# Designing a nanobody against a KTSC domain

The starting design is a nanobody (VHH) that sits against its target, a KTSC domain-containing protein from Pseudomonadota, mainly through its CDR2 and CDR3 loops. Every structure here is predicted, and every binding outcome is inferred from those predictions rather than measured.

Target sequence: MTVNIAMEAVNSSQIHSIGHDAATNTLAIRFKQRGEPAALYHYQNVTADDFAAFKGAESIGSHFGRCFKADTERFPFQRINEEKTEE

Starting nanobody: QVQLVETGGGLVQPGGSLKLSCAASGSISSNYDFGWYRQAPGKQRELVATMMFFGGTQSEDSVKGRFTISRDNAKNTVYLQMNSLKPEDTAVYYCNAESVRRTGREYWGQGTQVTVSS

In silico complex, binder last:
Amino acid sequence: MTVNIAMEAVNSSQIHSIGHDAATNTLAIRFKQRGEPAALYHYQNVTADDFAAFKGAESIGSHFGRCFKADTERFPFQRINEEKTEE
Amino acid sequence: QVQLVETGGGLVQPGGSLKLSCAASGSISSNYDFGWYRQAPGKQRELVATMMFFGGTQSEDSVKGRFTISRDNAKNTVYLQMNSLKPEDTAVYYCNAESVRRTGREYWGQGTQVTVSS
């Protein structure tokens, strides 16, 4: 079962909101597509210190690209399956 | 609308290598996560590798270090490089594209057979 993680909005062209669960060291990222909230991803092995650095970054998107996107061996990810609706 | 066509399967000896291709029709660059799945006879389909629409790739534990997903945007094609093949890797391999939009669709290819046998 995936953990339910509280999300907070951020100022980014690609990322809608982020969250963290310290008990499981899980980072949650909801991305944007066409300005709308889109896919939800979880990243593992993200400590509270890692999250604080991410949340406090000058650019949330740039930090994601340099640290989490670039190093999926350290921070494995999974896309969270959410119910989809037809447009 | 996306159509996916897998190629590159075949018969290979243990320890060998294969590279699977998944050619996509339509625009695939920024709207889809891609995955390679496999299904052996009598077993559930399982994920083996994922590529996020922002980039970033991951191979699952059962194939980590041996299989690598990649893409060539100019050819609109996603690949699975399979090294150090084992008889346990014998399966039909499927390419999957899942829309990153919460209202989007999921697409599957027809599959390509990989058989690892001496």
């Amino acid at each position: 079962m995936t953990v339910n993680i509280a999300m907070e909005a951020v100022n980014s062209s690609q990322i809608h909101s982020i969250g963290h669960d310290a008990a499981t060291n899980t980072l949650a990222i909801r991305f944007k597509q066409r300005g709308e909230p889109a896919a939800l991803y979880h990243y593992q092995n993200v400590t509270a210190d890692d999250f604080a650095a991410f949340k406090g970054a000058e650019s949330i998107g740039s930090h994601f690209g340099r640290c989490f996107k670039a190093d999926t061996e350290r921070f494995p990810f999974q896309r969270i399956n959410e119910e989809k609706t037809e447009e | 609308q996306v159509q996916l066509v897998e190629t590159g399967g075949g018969l290979v000896q243990p320890g060998g290598s294969l590279k699977l291709s998944c050619a996509a029709s339509g625009s695939i660059s920024s709207n889809y996560d891609f995955g390679w799945y496999r299904q052996a006879p009598g077993k559930q389909r399982e994920l083996v590798a994922t590529m996020m629409f922002f980039g970033g790739t991951q191979s699952e534990d059962s194939v980590k270090g041996r299989f690598t997903i990649s893409r060539d945007n100019a050819k609109n094609t996603v690949y699975l490089q399979m090294n150090s093949l084992k008889p346990e890797d014998t399966a039909v391999y499927y390419c999957n594209a899942e829309s990153v939009r919460r209202t989007g669709r999921e697409y599957w290819g027809q599959g390509t057979q990989v058989t690892v046998s001496s």

Residues are numbered sequentially along each chain, not by an antibody scheme. In the binder's CDR2, Thr50, Met52, Phe53, Phe54 and Gln58 cover an aromatic patch formed by target Phe31, Tyr41 and Phe77. CDR3 hydrogen-bonds to the target's strands at Ala39 and Arg79 and extends toward its charged C-terminal tail. From CDR1, binder Asp33 reaches target Tyr41 and Arg79.

Each round makes substitutions in the binder and is judged against the reference, meaning the best design so far.

Round 1. Problem: What does Q58A, in CDR2, do to the starting design? Solution: Predicted affinity falls, and the starting design remains the reference. Gln58 lies against target Pro76 and Phe77 and hydrogen-bonds to the Phe77 backbone. Alanine's side chain cannot make that bond, a likely cost, although the variant cannot be placed reliably enough to check.

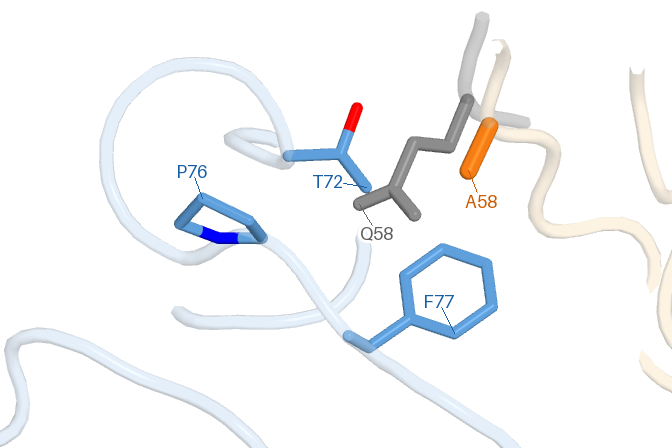
Q58A near target Thr72, Pro76 and Phe77, with the old side chain gray, the new one orange and target residues blue. Only one of the repeated predictions is pictured each time, with dashes for its possible hydrogen bonds; only those that persist from model to model count as bonds in the text.

Round 2. Problem: How does M52A, also in CDR2, fare? Solution: It brings a predicted gain and becomes the reference. Met52 touches target Phe31, Tyr41 and Phe77, and Ala52 keeps the latter two. Binder Phe54 now reaches target Tyr41, giving up target Gln14 and a backbone hydrogen bond to Lys69, while binder Gln58 leaves target Pro76. A smaller side chain may let the loop settle better on the aromatic patch.

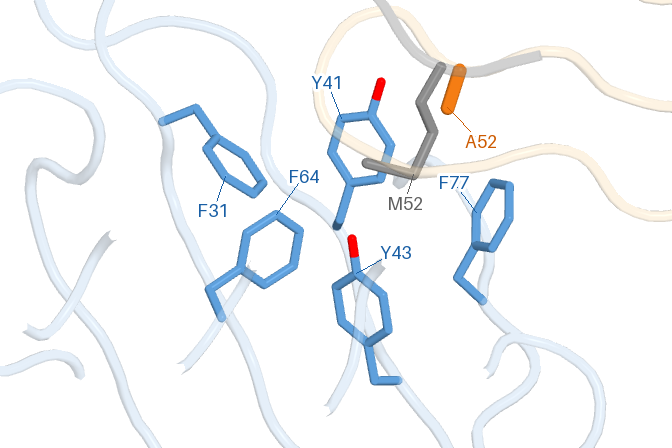
M52A among target Phe31, Tyr41, Tyr43, Phe64 and Phe77.

Round 3. Problem: What follows when CDR2 takes T50W, F53Y and G56V together? Solution: The predicted loss is large, and none is kept. In the reference, Thr50 rests on target Phe77, while Phe53 and Gly56 only graze the target. All three substitutions add bulk, so crowding is plausible, but the variant has no dependable pose and the blame cannot be divided.

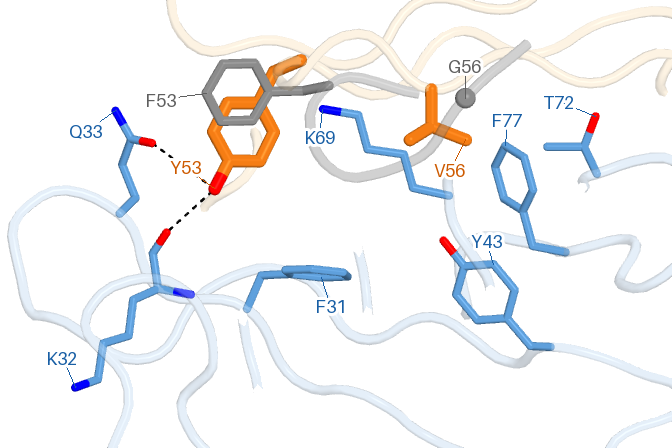
G56V and F53Y with target Phe31, Gln33, Lys69, Thr72 and Phe77.

Round 4. Problem: What about F54W and G55D in CDR2, with E98I in CDR3? Solution: Predicted affinity is about level, so the reference stands. Trp54 keeps target Phe31 and Tyr41 and trades Lys32 and Ala38 for Tyr43, Phe64, Lys69, Thr72 and Phe77. Asp55 hardly engages, and Ile98 loses the salt bridge from Glu98 to target Arg79. Opposing effects may cancel, though none is tested alone.

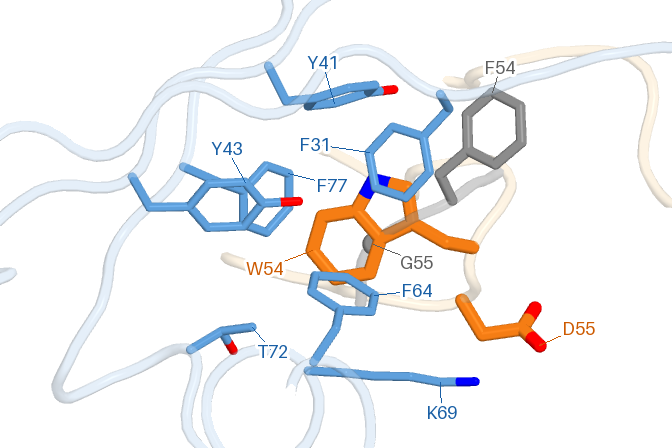
F54W and G55D beside target Phe31, Tyr41, Tyr43, Phe64 and Lys69.

Round 5. Problem: How do E98M, S99T and T103Y, all in CDR3, change the prediction? Solution: The predicted effect is positive, and all three join the reference. Met98 gives up the salt bridge but lies along target Arg79 and Asn81, and Thr99 keeps the backbone hydrogen bond to Arg79. Where Thr103 only brushes target Lys84, Tyr103 covers Glu82, Glu83 and Lys84. Binder Phe54 also regains its bond to target Lys69. The broad ring may suit the tail's long side chains, but the credit belongs to the set.

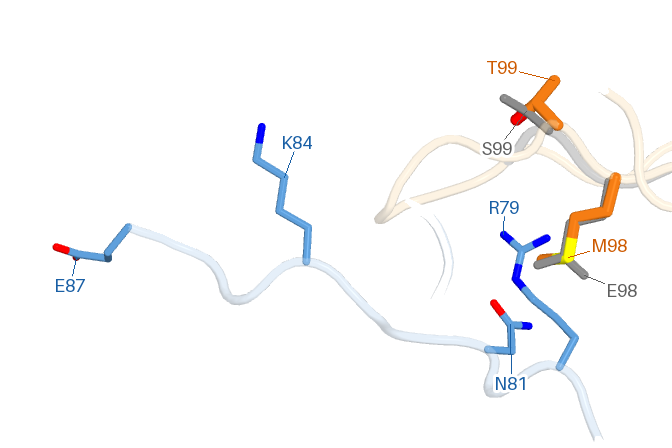
E98M and S99T near target Arg79, Asn81, Lys84 and Glu87.

Round 6. Problem: What does G56S do in CDR2? Solution: Predicted affinity rises, and Ser56 is carried forward. Glycine scarcely meets the target, whereas serine hydrogen-bonds to the backbone of target Lys69 and touches Phe77. Binder Phe53 also gains target Phe31 and Tyr41, and binder Phe54 gains target Phe64. A short polar side chain seems to secure the loop and seat its neighbours.

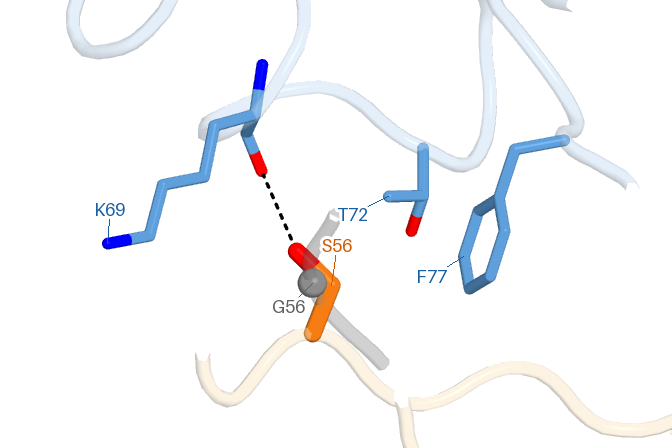
G56S beside target Lys69, Thr72 and Phe77.

Round 7. Problem: Where do A52M in CDR2 and M98D and Y103T in CDR3 lead? Solution: They give a predicted loss and are dropped. Asp98 forms salt bridges with target Arg79 and Lys84, and Thr103 shifts along the tail to Thr85 and Glu87. Met52 has the same partners as alanine, but binder Phe54 loses target Tyr41 and binder Ser56 loses its hydrogen bond. A disturbed CDR2 or the missing tyrosine may outweigh the new charge pairs.

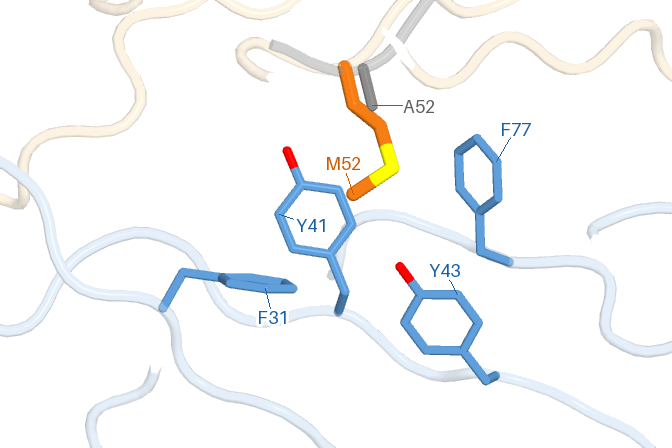
A52M among target Phe31, Tyr41, Tyr43 and Phe77.

Round 8. Problem: How does the design respond to F54L in CDR2? Solution: The predicted effect is negative, so Phe54 stays. Leucine retains target Phe31 and Phe64 and the backbone hydrogen bond to Lys69, but no longer presses against Tyr41 or Lys69. Both residues are hydrophobic, which suggests that the reach and flat face of a ring matter here.

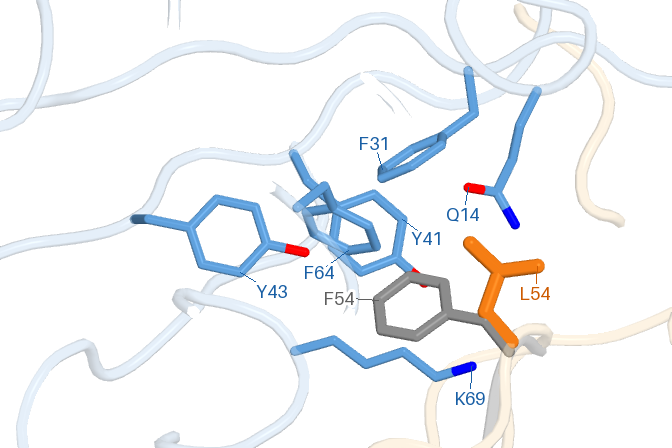
F54L with target Gln14, Phe31, Tyr41, Tyr43, Phe64 and Lys69.

Round 9. Problem: What happens with S56K in CDR2? Solution: Predicted affinity falls, and serine is retained. Lys56 lies against target Lys69 and Thr72, but lacks serine's hydrogen bond to the Lys69 backbone and its contact with Phe77. Placing a positive charge beside a target lysine may add to the cost.

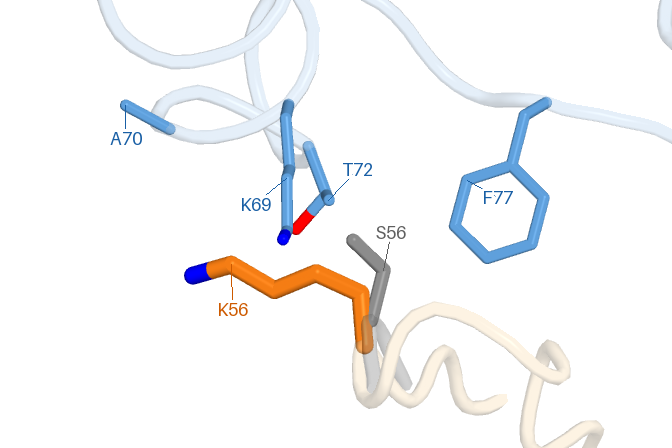
S56K near target Lys69, Ala70, Thr72 and Phe77.

Round 10. Problem: What do R101T and E106Q do in CDR3? Solution: The pair yields a predicted gain and enters the reference. The contacts do not explain it: Thr101 makes the same backbone hydrogen bond to target Arg79 as arginine, and position 106 only skims target Asn81 either way.

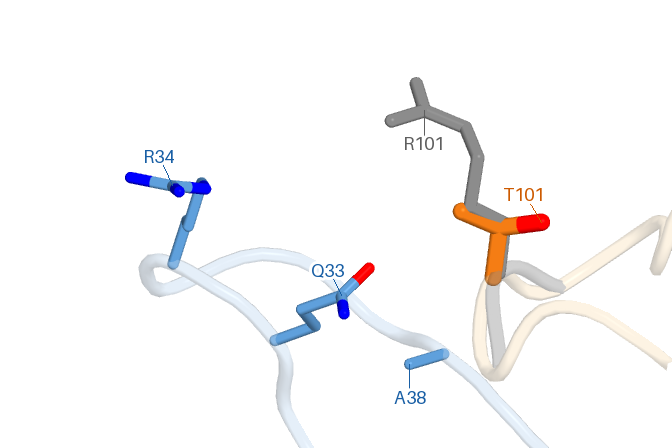
R101T near target Gln33, Arg34 and Ala38.

Round 11. Problem: How does D33P, in CDR1, turn out? Solution: Predicted affinity falls sharply, and the reference holds. Binder Asp33 hydrogen-bonds to target Tyr41 and forms a salt bridge with Arg79, whereas proline hardly reaches either. Binder Thr50 also loses target Phe77. The missing carboxylate is the likely cause, perhaps compounded by proline's rigid backbone.

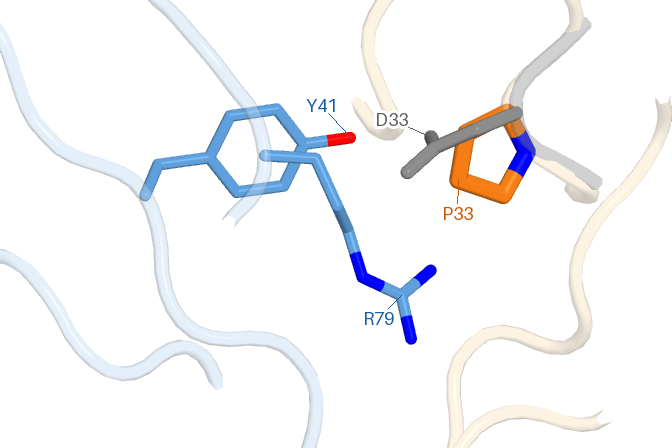
D33P beside target Tyr41 and Arg79.

Round 12. Problem: What comes of F53I and T57A in CDR2, with G104S in CDR3? Solution: The result is a predicted loss, and the set is discarded. Ile53 loses the ring's close fit against target Phe31 and Tyr41, and binder Phe54 parts from target Phe64 and Lys69. Position 57 is peripheral before and after. Ser104 adds a hydrogen bond to target Asn81, apparently too little to offset the looser aromatic cluster.

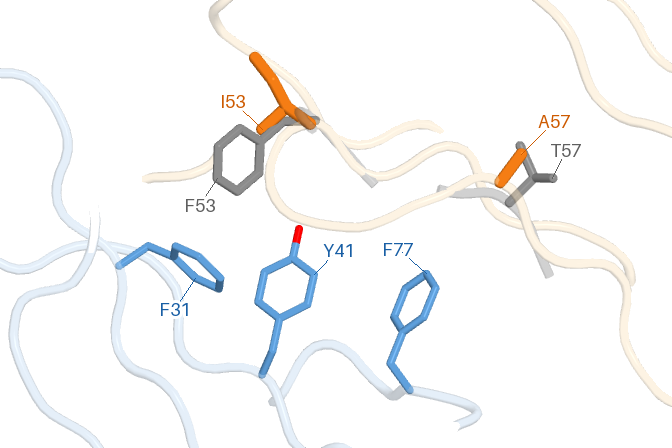
F53I and T57A with target Phe31, Tyr41 and Phe77.

Round 13. Problem: Which way do Q58S in CDR2 and T101R and Y103T in CDR3 move the design? Solution: Their predicted effect is negative, leaving the reference unchanged. Ser58 still touches target Phe77 but loses the bond to its backbone and the contact with Pro76. Thr103 nearly lets go of the target's tail, while Arg101 keeps the backbone bond to target Arg79. Binder Thr50 loses its contact and Ser56 its hydrogen bond. Shortening positions 58 and 103 could each contribute.

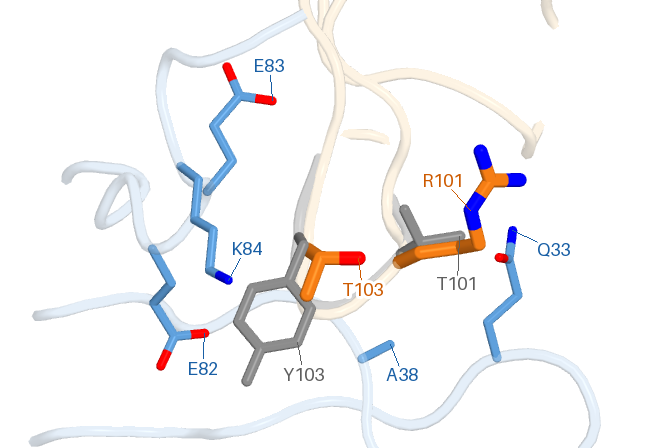
T101R and Y103T near target Gln33, Ala38, Glu82, Glu83 and Lys84.

Round 14. Problem: What does D33S do in CDR1? Solution: It produces a large predicted loss, so Asp33 remains. The variant has no trustworthy placement from which to read contacts. Serine is polar but uncharged, and cannot replace the salt bridge to target Arg79. Since serine and proline both fare so poorly, the carboxylate itself probably matters.

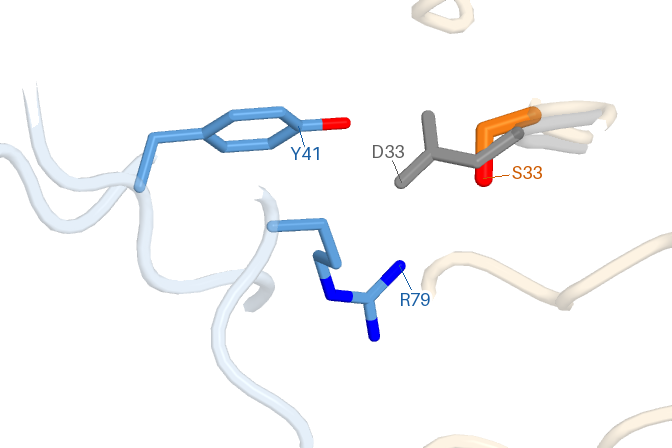
D33S, laid onto the earlier design's pose, beside target Tyr41 and Arg79.

Round 15. Problem: How does F54L in CDR2 fare alongside T99V and Y103T in CDR3? Solution: Predicted affinity falls steeply, and nothing is adopted. Leu54 again loses its fit against target Tyr41 and Lys69, and Thr103 loses target Lys84. Val99 keeps the backbone bond to target Arg79, but binder Val100 loses its backbone pairing with target Ala39, and binder Arg102 leaves target Ala38. The predicted loss exceeds that of F54L alone in round 8, suggesting an added cost in CDR3.

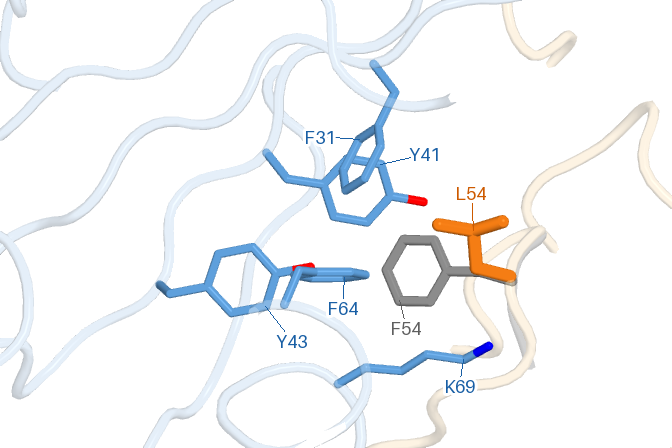
F54L among target Phe31, Tyr41, Tyr43, Phe64 and Lys69.

Round 16. Problem: What is the effect of A52I in CDR2? Solution: The predicted effect is negative, and alanine stays. Isoleucine touches the same target residues, Tyr41 and Phe77, yet binder Phe54 loses Tyr41 and binder Ser56 loses its bond to target Lys69. The same losses accompany methionine in round 7, so bulk at position 52 probably displaces its neighbours.

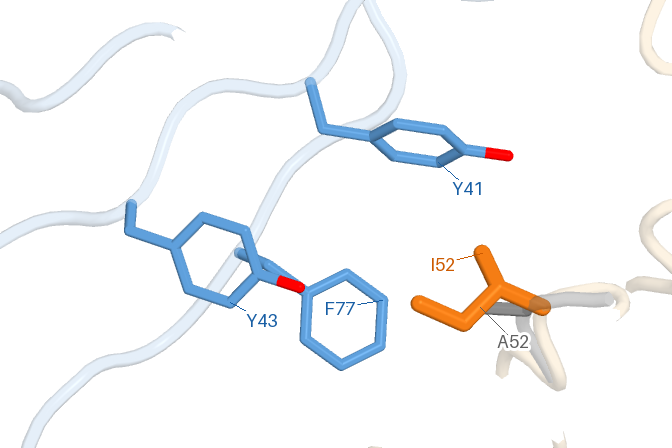
A52I beside target Tyr41, Tyr43 and Phe77.

Round 17. Problem: What follows from T99I and R102Y in CDR3? Solution: A predicted loss follows, and neither is kept. Ile99 preserves the backbone bond to target Arg79. Arg102 sits close to the like-charged target Arg30, but also touches Ala38 and forms a salt bridge with Glu82. Tyr102 hydrogen-bonds to target Arg30 and meets Pro37, giving up Ala38 and Glu82. That trade may be unfavorable, though Ile99 could share the cost.

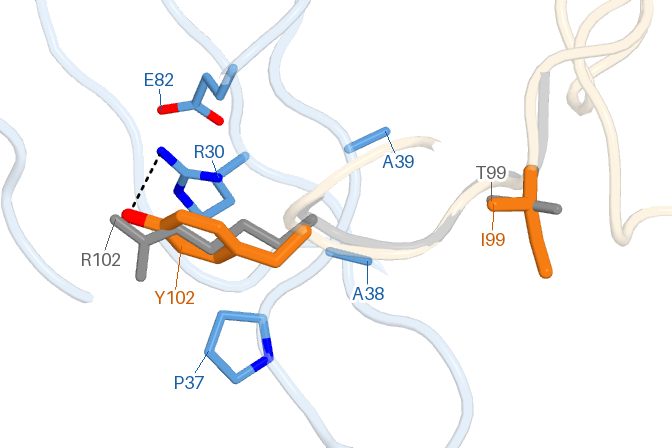
R102Y and T99I with target Arg30, Pro37, Ala38, Ala39 and Glu82.

Round 18. Problem: How do F53V and S56N work out in CDR2? Solution: Predicted affinity falls, so the reference is retained. Val53 exchanges the ring's contacts with target Phe31 and Tyr41 for a backbone bond to Lys69, and Asn56 fails to reproduce serine's hydrogen bond. Binder Phe54 gains a backbone bond to target Tyr43 but leaves Phe64 and Lys69. The new bonds seem not to repay what is lost.

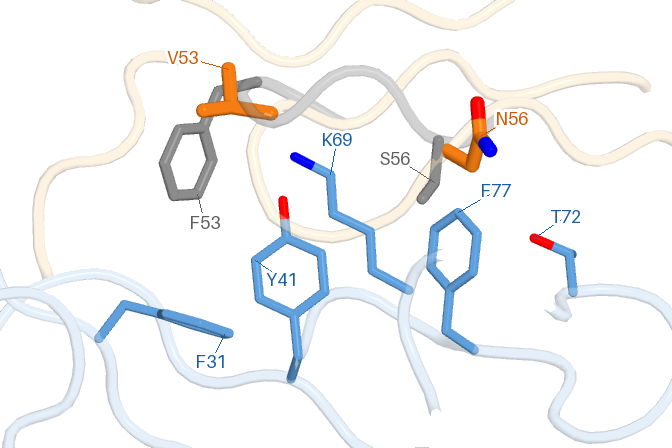
S56N and F53V near target Phe31, Tyr41, Lys69, Thr72 and Phe77.

Round 19. Problem: What do M98K and R102L bring to CDR3? Solution: They bring a predicted loss and are set aside. Lys98 stays against target Arg79 and hydrogen-bonds to Asn81. Leu102 keeps target Ala38 but loses Arg30 and the Glu82 salt bridge, and binder Thr101 loses its backbone bond to target Arg79. As in round 17, the missing salt bridge is a suspect, but neither round isolates it.

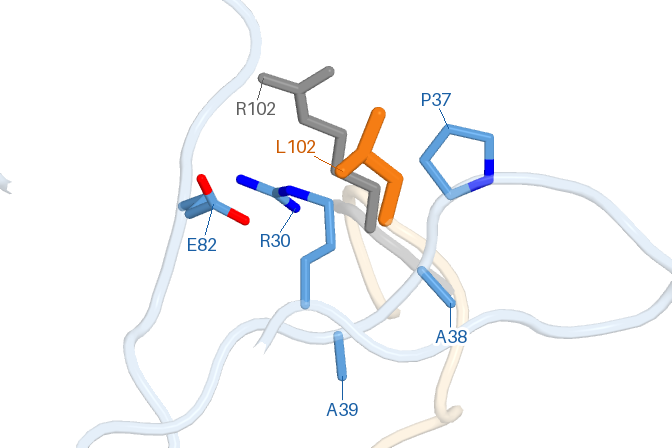
R102L with target Arg30, Pro37, Ala38, Ala39 and Glu82.

The best design overall is the reference established in round 10, carrying M52A, G56S, E98M, S99T, R101T, T103Y and E106Q. It shows a large predicted gain over the start, and its interface is modelled with confidence.

Final nanobody: QVQLVETGGGLVQPGGSLKLSCAASGSISSNYDFGWYRQAPGKQRELVATMAFFGSTQSEDSVKGRFTISRDNAKNTVYLQMNSLKPEDTAVYYCNAMTVTRYGRQYWGQGTQVTVSS

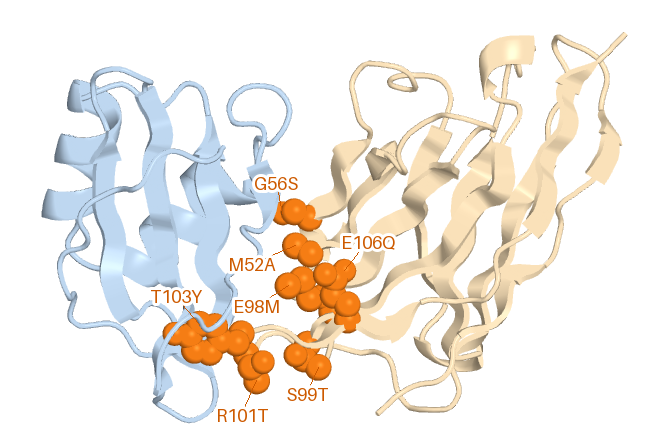
The final complex, with the target pale blue, the binder pale orange and side chains that differ from the start as orange spheres.

What, then, does this target want from a binder? In CDR1, the predictions strongly favor Asp33, whose carboxylate engages target Tyr41 and Arg79. In CDR2, they favor aromatic rings at 53 and 54 against target Phe31 and Tyr41, with a small alanine at 52. Serine at 56 and glutamine at 58 supply hydrogen bonds to the target backbone at Lys69 and Phe77.

In CDR3, the favored design uses the backbone of residues 99 to 101 to hold target Ala39 and Arg79. Its Met98 lies along target Arg79, its Arg102 pairs with target Glu82, and its Tyr103 covers the tail. These side-chain preferences, like that at 53, are less certain because they come from combined substitutions.

The predictions argue against removing the charge at binder position 33, adding bulk at 52, replacing the rings at 53 or 54 with aliphatic side chains, going larger than serine at 56, or shortening 58 or 103. A new contact is best weighed against what the neighbouring residues lose.